Engineer: Let's begin with the surface the binder covers. The target is an ASCH domain-containing protein from Klosneuvirinae, and its sequence may be one domain of a longer protein. The binder is a nanobody, numbered straight along its chain.
Target sequence: MDKIVLSKEIQQPYLDWIKSGEKVYEGRLKTKIEEWGLKIGRRIKFYDKENPDSWVLIDVTSLPTFADFGTAYDVLGSELIPHKTKNEVIKLYNDLFHNSDEKINDTEPSQMIKDKGVIAFGMRVITMRPLLQ
Starting nanobody: QVQLVESGGGLVQAGGSLRLSCVVSGSTISNQRVGWYRQAPGKQRELVAAITIGGSTVYVDSVKGRFTISKDNAKKTVYLQMNSLKPEDTADYFCNLLPRAYGAEEVWGQGTQVTVSS

This is the structural model for those sequences.
Amino acid sequence: MDKIVLSKEIQQPYLDWIKSGEKVYEGRLKTKIEEWGLKIGRRIKFYDKENPDSWVLIDVTSLPTFADFGTAYDVLGSELIPHKTKNEVIKLYNDLFHNSDEKINDTEPSQMIKDKGVIAFGMRVITMRPLLQ
Amino acid sequence: QVQLVESGGGLVQAGGSLRLSCVVSGSTISNQRVGWYRQAPGKQRELVAAITIGGSTVYVDSVKGRFTISKDNAKKTVYLQMNSLKPEDTADYFCNLLPRAYGAEEVWGQGTQVTVSS
Repeated sequence: MDKIVLSKEIQQPYLDWIKSGEKVYEGRLKTKIEEWGLKIGRRIKFYDKENPDSWVLIDVTSLPTFADFGTAYDVLGSELIPHKTKNEVIKLYNDLFHNSDEKINDTEPSQMIKDKGVIAFGMRVITMRPLLQ
Repeated sequence: QVQLVESGGGLVQAGGSLRLSCVVSGSTISNQRVGWYRQAPGKQRELVAAITIGGSTVYVDSVKGRFTISKDNAKKTVYLQMNSLKPEDTADYFCNLLPRAYGAEEVWGQGTQVTVSS
């Protein structure tokens, strides 16, 4: 195997949801994905910073773009973020991605998200660290 | 191998209508997300409308009430009915699939041009 592997931390419970197959798409600002140089076929190791023995290896399968995370959730549903409503998803991403002086609400995307757009890349699980030994 | 062939574009006056078609080969569309995207000159490709796996429709605000997405699973064809067309709808239009099982290689057709004259 001589694929180049990109290593990125991810928080729980999202790591476990990727491992279980409930979460199929990972959403980021488009500019972040461009910064990573992410393309279809690129391999990523996602790991839990607090428990580095917990990780998953995935291949990128698609790179669909969206104006914002609410629209991405309308299309992708629980495969973007399991167990959350649309407004919970909007708030989650607004809390992560907003301008420092920006007022945040839970029904509309932040100005940073509106300006930059979203990629919600598709993932195929290759292998993972077993949760039980 | 998935292939997508768009058709139905053309020149139309503002206020007019067009119906776009997208024939999909190499895959079914019955359990997949299907969508229409557009790309105006100098801009990035953007979503216009989609059908979710559950059958719900999604539209961007600029086309709500004017565009209707539909599909025929037996014909493996996705449609976009475009009414009350405006000059800002001028773009290349593309269909695409967002299936969980595909995506090691992103596949797009050549698109179909829509030009709306004022």
Which part of the target does this template sit on?

Analyst: It covers a patch built from helix residues K30, D74, V75 and L76 and loop residues I40, P64, T65, F66 and E79. V75 and L76 are greasy, while E79 and D74 are negatively charged. Binder R33, in CDR1, packs on V75 and L76, hydrogen-bonds to their backbone and forms a salt bridge with E79. A50, T52 and V58 in CDR2 pack around V75, and V58 also meets D74. In CDR3, L98 rests on P64 and E106 on I40. The framework helps too: Q44 bonds to K30, R45 uses its backbone to reach T65, and L47 packs on F66. Both the structures and the binding changes we discuss are a computer model's predictions, not measurements.

Engineer: Is R33E+E105Q an upgrade over the template? One edit is in CDR1, the other late in CDR3.

Analyst: No, it's a large predicted downgrade. In the template, R33 holds V75, L76 and E79, while E105 only grazes target I40. The model doesn't settle on a placement for either new side chain. E33 would bring a negative charge towards the negative E79, which probably hurts, though the pair can't be separated here. The template stays as it was.

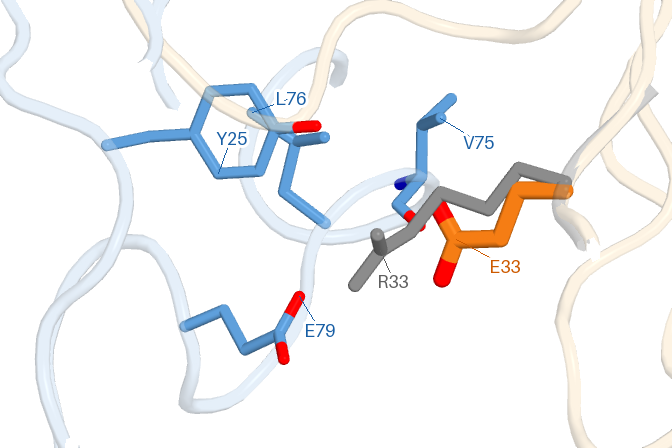
R33E laid onto the earlier design's pose, with the old side chain in gray, the new one in orange and target residues Y25, V75, L76 and E79 in blue. Here and below, any dashes link polar atoms that lie close in one sampled model; only those that persist from model to model count as bonds in the text.

Engineer: Does R100Y+A104M improve predicted binding over the template? Both positions are in CDR3.

Analyst: No, predicted binding declines sharply. R100 lightly touches target E79, and A104 lightly touches T61. Neither replacement is placed with confidence, so their new contacts can't be read. Tyrosine gives up the positive charge near E79, a plausible cost, but methionine changes at the same time and the blame can't be assigned. Neither edit is carried forward.

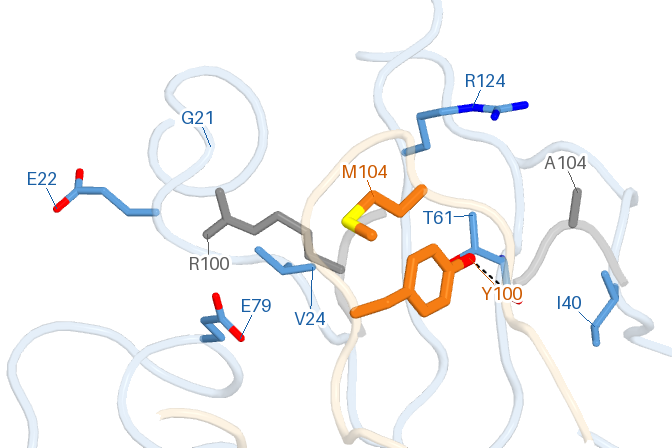
R100Y and A104M, with target residues G21, E22, V24, I40, T61, E79 and R124.

Engineer: Where does A101T stand relative to the template?

Analyst: Behind it, by a plain margin in the predictions. A101 sits in CDR3 without a steady target contact, and T101 has none either. Threonine is larger and more polar, but the contacts don't explain the drop. The template keeps A101.

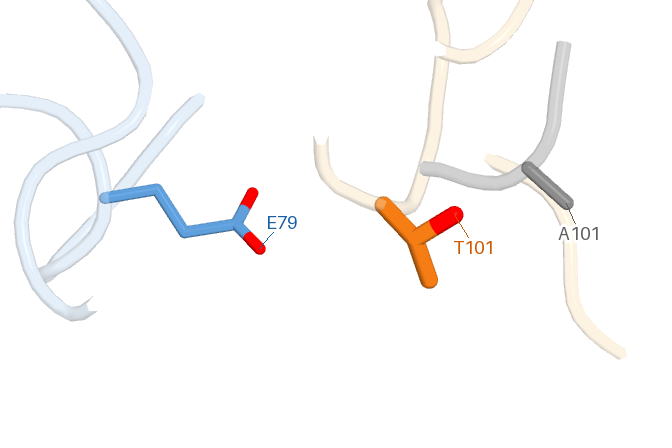
A101T, with the old binder laid onto the new pose and target residue E79 drawn.

Engineer: Would R100L+E105Q make the binder better?

Analyst: Probably not; it looks much worse in the predictions. The template's R100 is lightly in touch with E79 and its E105 with I40, and the model is unsure where L100 and Q105 go. Leucine can't offer E79 a positive charge, which may matter. Still, both edits arrive together, so neither can be singled out. The template is unchanged.

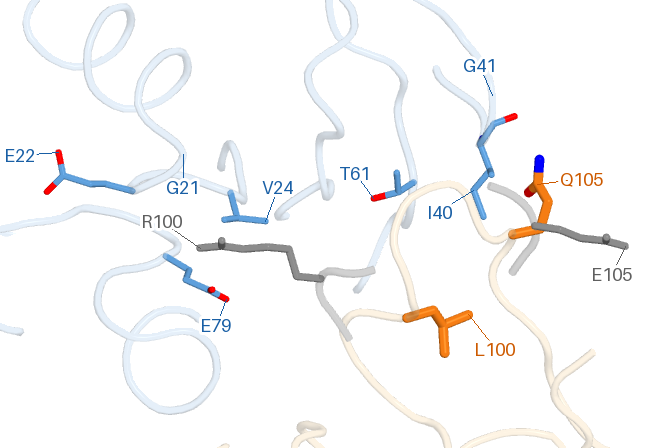
R100L and E105Q laid onto the earlier design's pose, with target residues G21, E22, V24, I40, G41, T61 and E79.

Engineer: What verdict would you give R33P, a single edit in CDR1?

Analyst: Unfavourable; predicted binding goes down by a large step. This candidate isolates position 33. R33 packs on V75 and L76, bonds to their backbone and pairs with E79, whereas P33 has no reliably predicted placement. Proline is short and uncharged, so it likely can't replace the arginine's reach or its charge. R33 stays in the template.

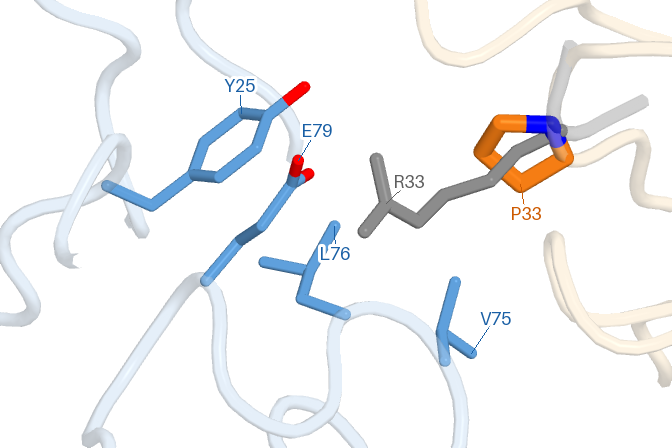
R33P, with target residues Y25, V75, L76 and E79.

Engineer: Is G103A+A104P worth synthesizing, going by its predicted binding?

Analyst: No, it's predicted to bind worse, by a plain margin. G103 and A104 are neighbours in CDR3, each just brushing T61 on the target. The model gives no trustworthy position for A103 or P104. Both new residues are bulkier than the ones they replace, which may suit this close stretch poorly, but the two effects are tangled. The template keeps G103 and A104.

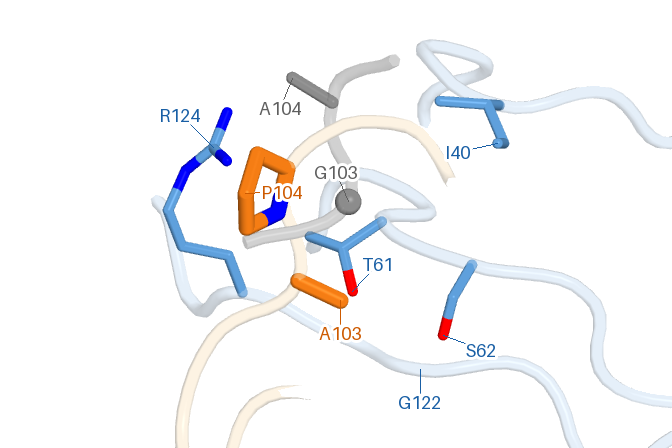
G103A and A104P laid onto the earlier design's pose, with target residues I40, T61, S62, G122 and R124.

Engineer: Is Q32N+G54K an upgrade? These edits fall in CDR1 and CDR2.

Analyst: Yes, a plain predicted upgrade. Neither Q32 nor G54 has a steady contact with the target, and the same is true of N32 and K54. The contacts therefore don't explain the gain, and nothing shows which edit matters. Both are carried forward into the template.

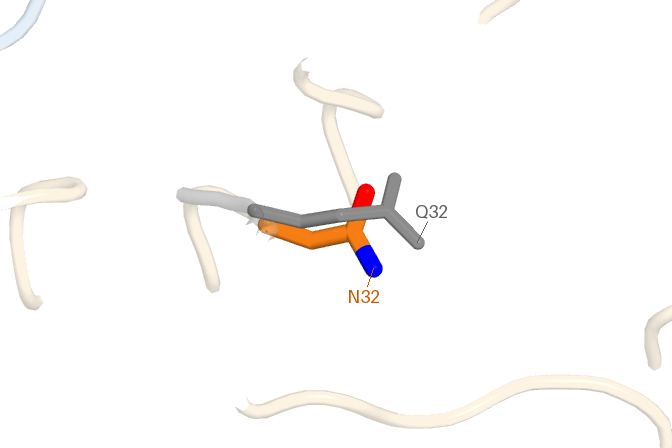
Q32N, with no target residue close enough to be drawn.

Engineer: Does E105R improve predicted binding over this new template?

Analyst: Yes, predicted binding improves plainly. E105 packs on target I40 and T61. R105 keeps both contacts and adds a salt bridge with D59. Elsewhere, Y102 loses its packing on V125 and G103 loses a backbone hydrogen bond to R124. Swapping a negative charge for a positive one near D59 is the likely benefit, enough to outweigh those losses. R105 joins the template.

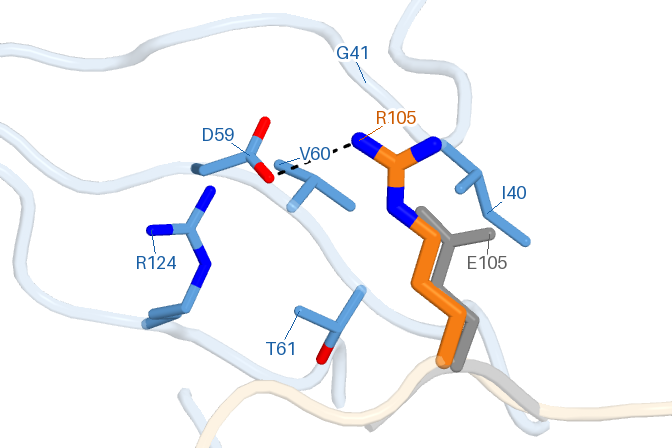
E105R, with target residues I40, G41, D59, V60, T61 and R124.

Engineer: Where does R33M+R105H stand relative to the template?

Analyst: Far behind it in the predictions. M33 still packs on V75 and L76 but loses R33's hydrogen bonds to their backbone and its salt bridge with E79. H105 still packs on I40 but loses T61 and the salt bridge with D59. The drop probably reflects lost polar and charged contacts, though the shares can't be divided. Both arginines stay.

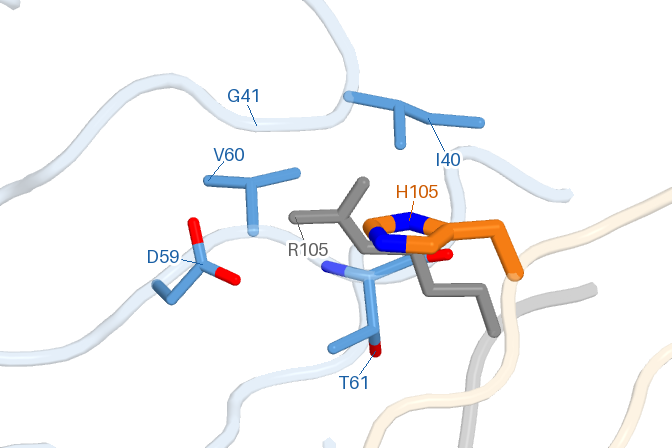
R105H, with target residues I40, G41, D59, V60 and T61.

Engineer: Would P99I make the binder better? It sits early in CDR3.

Analyst: Probably, yes, by a plain margin in the predictions. P99 only grazes target Y25, and I99 has no steady contact of its own. The changes are in its neighbours: G103 and A104 both gain backbone hydrogen bonds to T61, and A104 packs on Y25. In exchange, Y102 loses its packing on R124 and its bond to the backbone of V125, and R105 stops packing on I40. The gain may come from this rearranged loop rather than from isoleucine touching the target. I99 is carried forward.

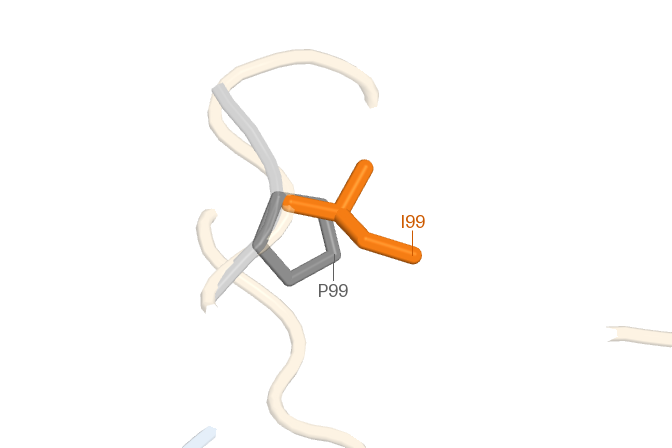
P99I, with no target residue close enough to be drawn.

Engineer: What verdict would you give R33L+E106D?

Analyst: Unfavourable; predicted binding drops a long way. L33 packs on V75 alone, without R33's contact with L76, its backbone bonds or its salt bridge with E79. At the end of CDR3, E106 packs on I40 and S62 and bonds to the backbone of L63, while D106 keeps only S62. Both new side chains are shorter, which probably costs reach, but the pair hides how much each one loses. The template keeps R33 and E106.

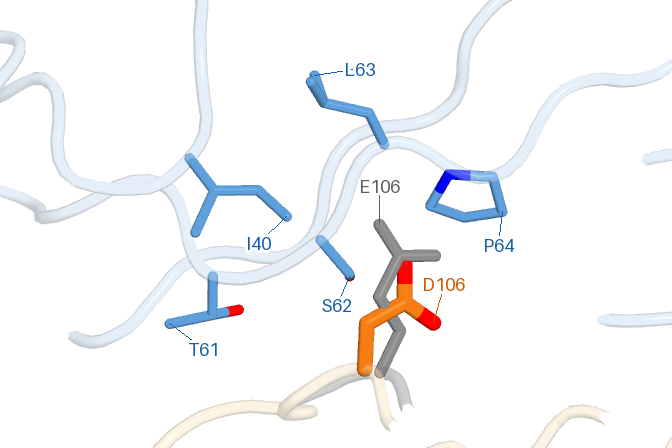
E106D, with target residues I40, T61, S62, L63 and P64.

Engineer: Is L98W+G103L worth synthesizing on the strength of its predicted binding?

Analyst: No, it's predicted to bind much worse. Yet W98 spreads from P64 onto F66, V75 and L76, and L103 keeps its backbone bond to T61 while adding packing on R124. E106 gains packing on P64 but loses its bond to the backbone of L63. That loss may contribute, but the contacts don't fully account for so large a fall. Neither edit is kept.

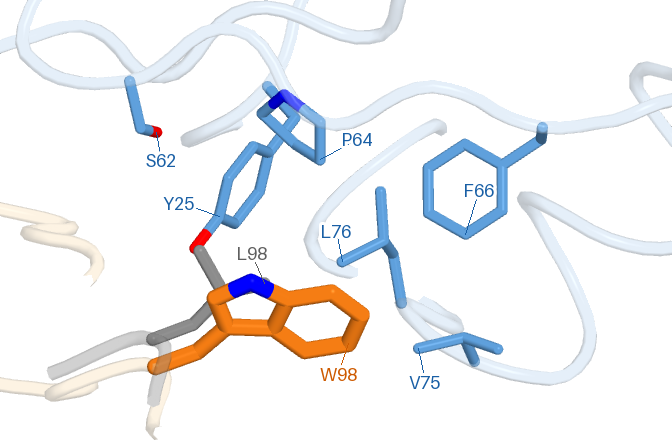
L98W, with target residues Y25, S62, P64, F66, V75 and L76.

Engineer: Is G103Y, on its own, an upgrade over the template?

Analyst: No, it's a plain downgrade in the predictions. Y103 keeps the backbone hydrogen bond to T61 and adds packing on R124, so the contact list alone would suggest a gain. Perhaps the bulk of tyrosine costs more than that extra contact returns. G103 remains.

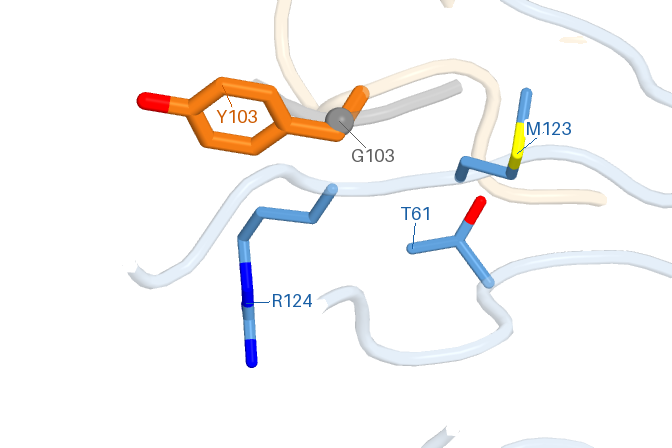
G103Y, with target residues T61, M123 and R124.

Engineer: Does A104G+R105E improve predicted binding over the template?

Analyst: No, predicted binding declines plainly. G104 keeps the backbone hydrogen bonds to T61 and S62 but gives up A104's packing on Y25. R105 lightly touches T61 and S62, and E105 only T61. The lost packing may contribute, as may the reversed charge at 105, and this candidate can't tell them apart. The template keeps A104 and R105.

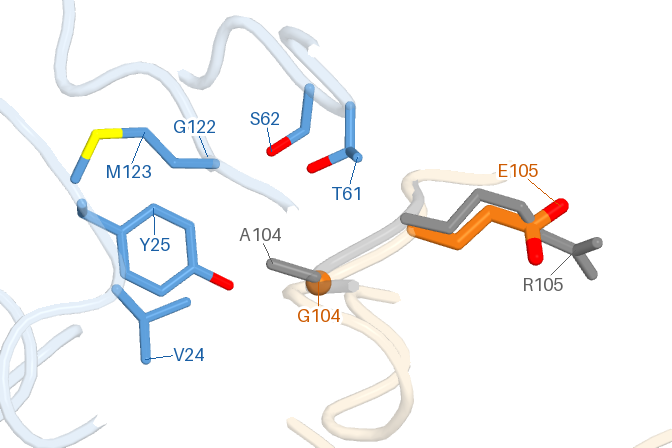
A104G and R105E, with target residues V24, Y25, T61, S62, G122 and M123.

Engineer: Where does Y102E+A104G stand relative to the template?

Analyst: Ahead of it, by a plain predicted margin. Y102 grazes R124, and E102 grazes both T61 and R124. G104 loses the packing on Y25 and the backbone bond to T61, but keeps the one to S62. Nearby, L98 moves its packing from P64 to Y25, and E106 gains a backbone-to-backbone hydrogen bond with T61. A negative charge near R124 may help, though the edits can't be credited separately. Both are carried forward.

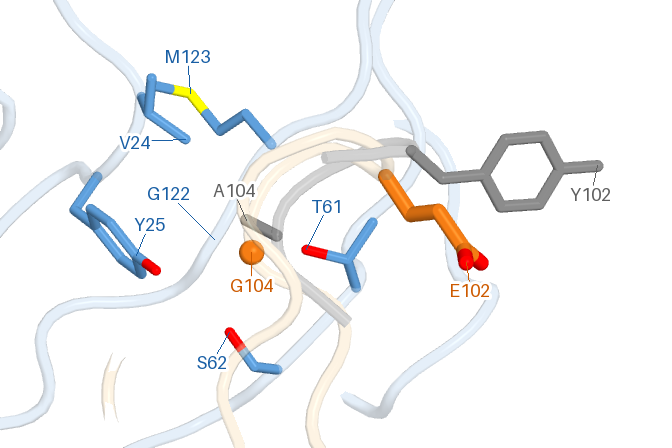
A104G and Y102E, with target residues V24, Y25, T61, S62, G122 and M123.

Engineer: Would G104K make the binder better?

Analyst: Probably not; it looks much worse in the predictions. G104 makes a backbone hydrogen bond to S62, while K104 can't be placed with confidence. A long, charged side chain is probably a poor fit where only glycine and alanine have appeared in favoured designs. G104 stays.

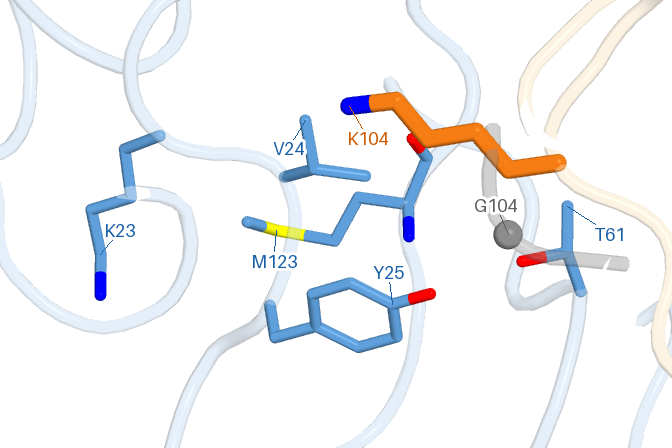
G104K laid onto the earlier design's pose, with target residues K23, V24, Y25, T61 and M123.

Engineer: What verdict would you give V58E+R100Y, which joins a CDR2 edit to one in CDR3?

Analyst: Unfavourable; predicted binding falls by a large amount. V58 packs on D74 and V75, and R100 now packs on E79 and forms a salt bridge with it. The model commits to no position for E58 or Y100. The pair adds a negative charge near D74 and removes a positive one beside E79, a likely double mismatch, but the individual costs stay unknown. The template keeps V58 and R100.

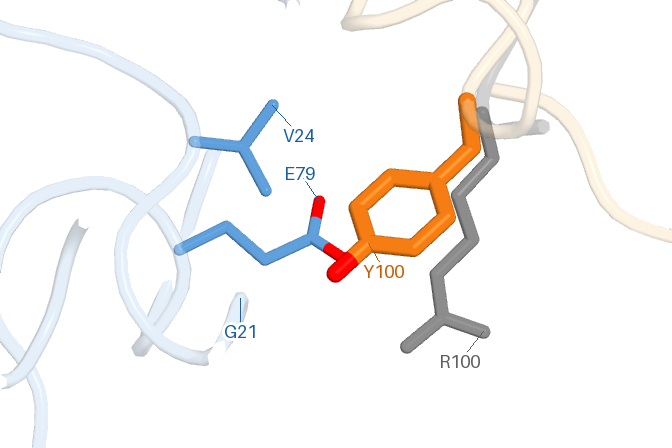
R100Y laid onto the earlier design's pose, with target residues G21, V24 and E79.

Engineer: Which design is the best overall, then?

Analyst: The template with Q32N+G54K+E105R+P99I+Y102E+A104G, predicted to bind far better than the start.
Final nanobody: QVQLVESGGGLVQAGGSLRLSCVVSGSTISNNRVGWYRQAPGKQRELVAAITIKGSTVYVDSVKGRFTISKDNAKKTVYLQMNSLKPEDTADYFCNLLIRAEGGREVWGQGTQVTVSS

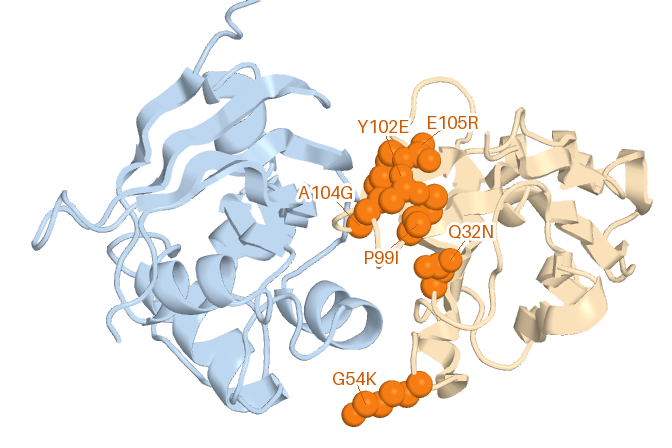
The whole final complex, with the target in pale blue, the binder in pale orange and the side chains that differ from the start as orange spheres.

Engineer: What does this target want from a binder?

Analyst: The predictions favor a long, positive side chain at 33, able to pack on V75 and L76, bond to their backbone and pair with E79. Glutamate, proline, methionine and leucine all fare far worse there, and proline does so alone. Position 100 also seems to want arginine for E79, though its replacements were always tested alongside other edits.

Around V75, small or greasy CDR2 residues fit: A50, T52 and V58. A negative charge at 58 looks unwise beside D74, though that edit was never isolated. In the framework, L47 covers F66, Q44 bonds to K30, and Y37 bonds to the backbone of T65.

In CDR3, keep 103 and 104 small. G103 bonds through its backbone to T61 and M123, and G104 to S62. Tyrosine at 103 and lysine at 104 each lower predicted binding on their own, so extra bulk isn't automatically useful. L98 offers a modest greasy contact with Y25, and E106 reaches I40, S62 and the backbone of L63; the larger 98 and shorter 106 both appear in losing pairs.

Arginine at 105 is favored over glutamate, although its salt bridge with D59 isn't among the final design's main contacts. Isoleucine at 99 is favored over proline without touching the target steadily. The predicted benefits of N32 with K54, and of E102 with G104, are best treated as belonging to the pairs.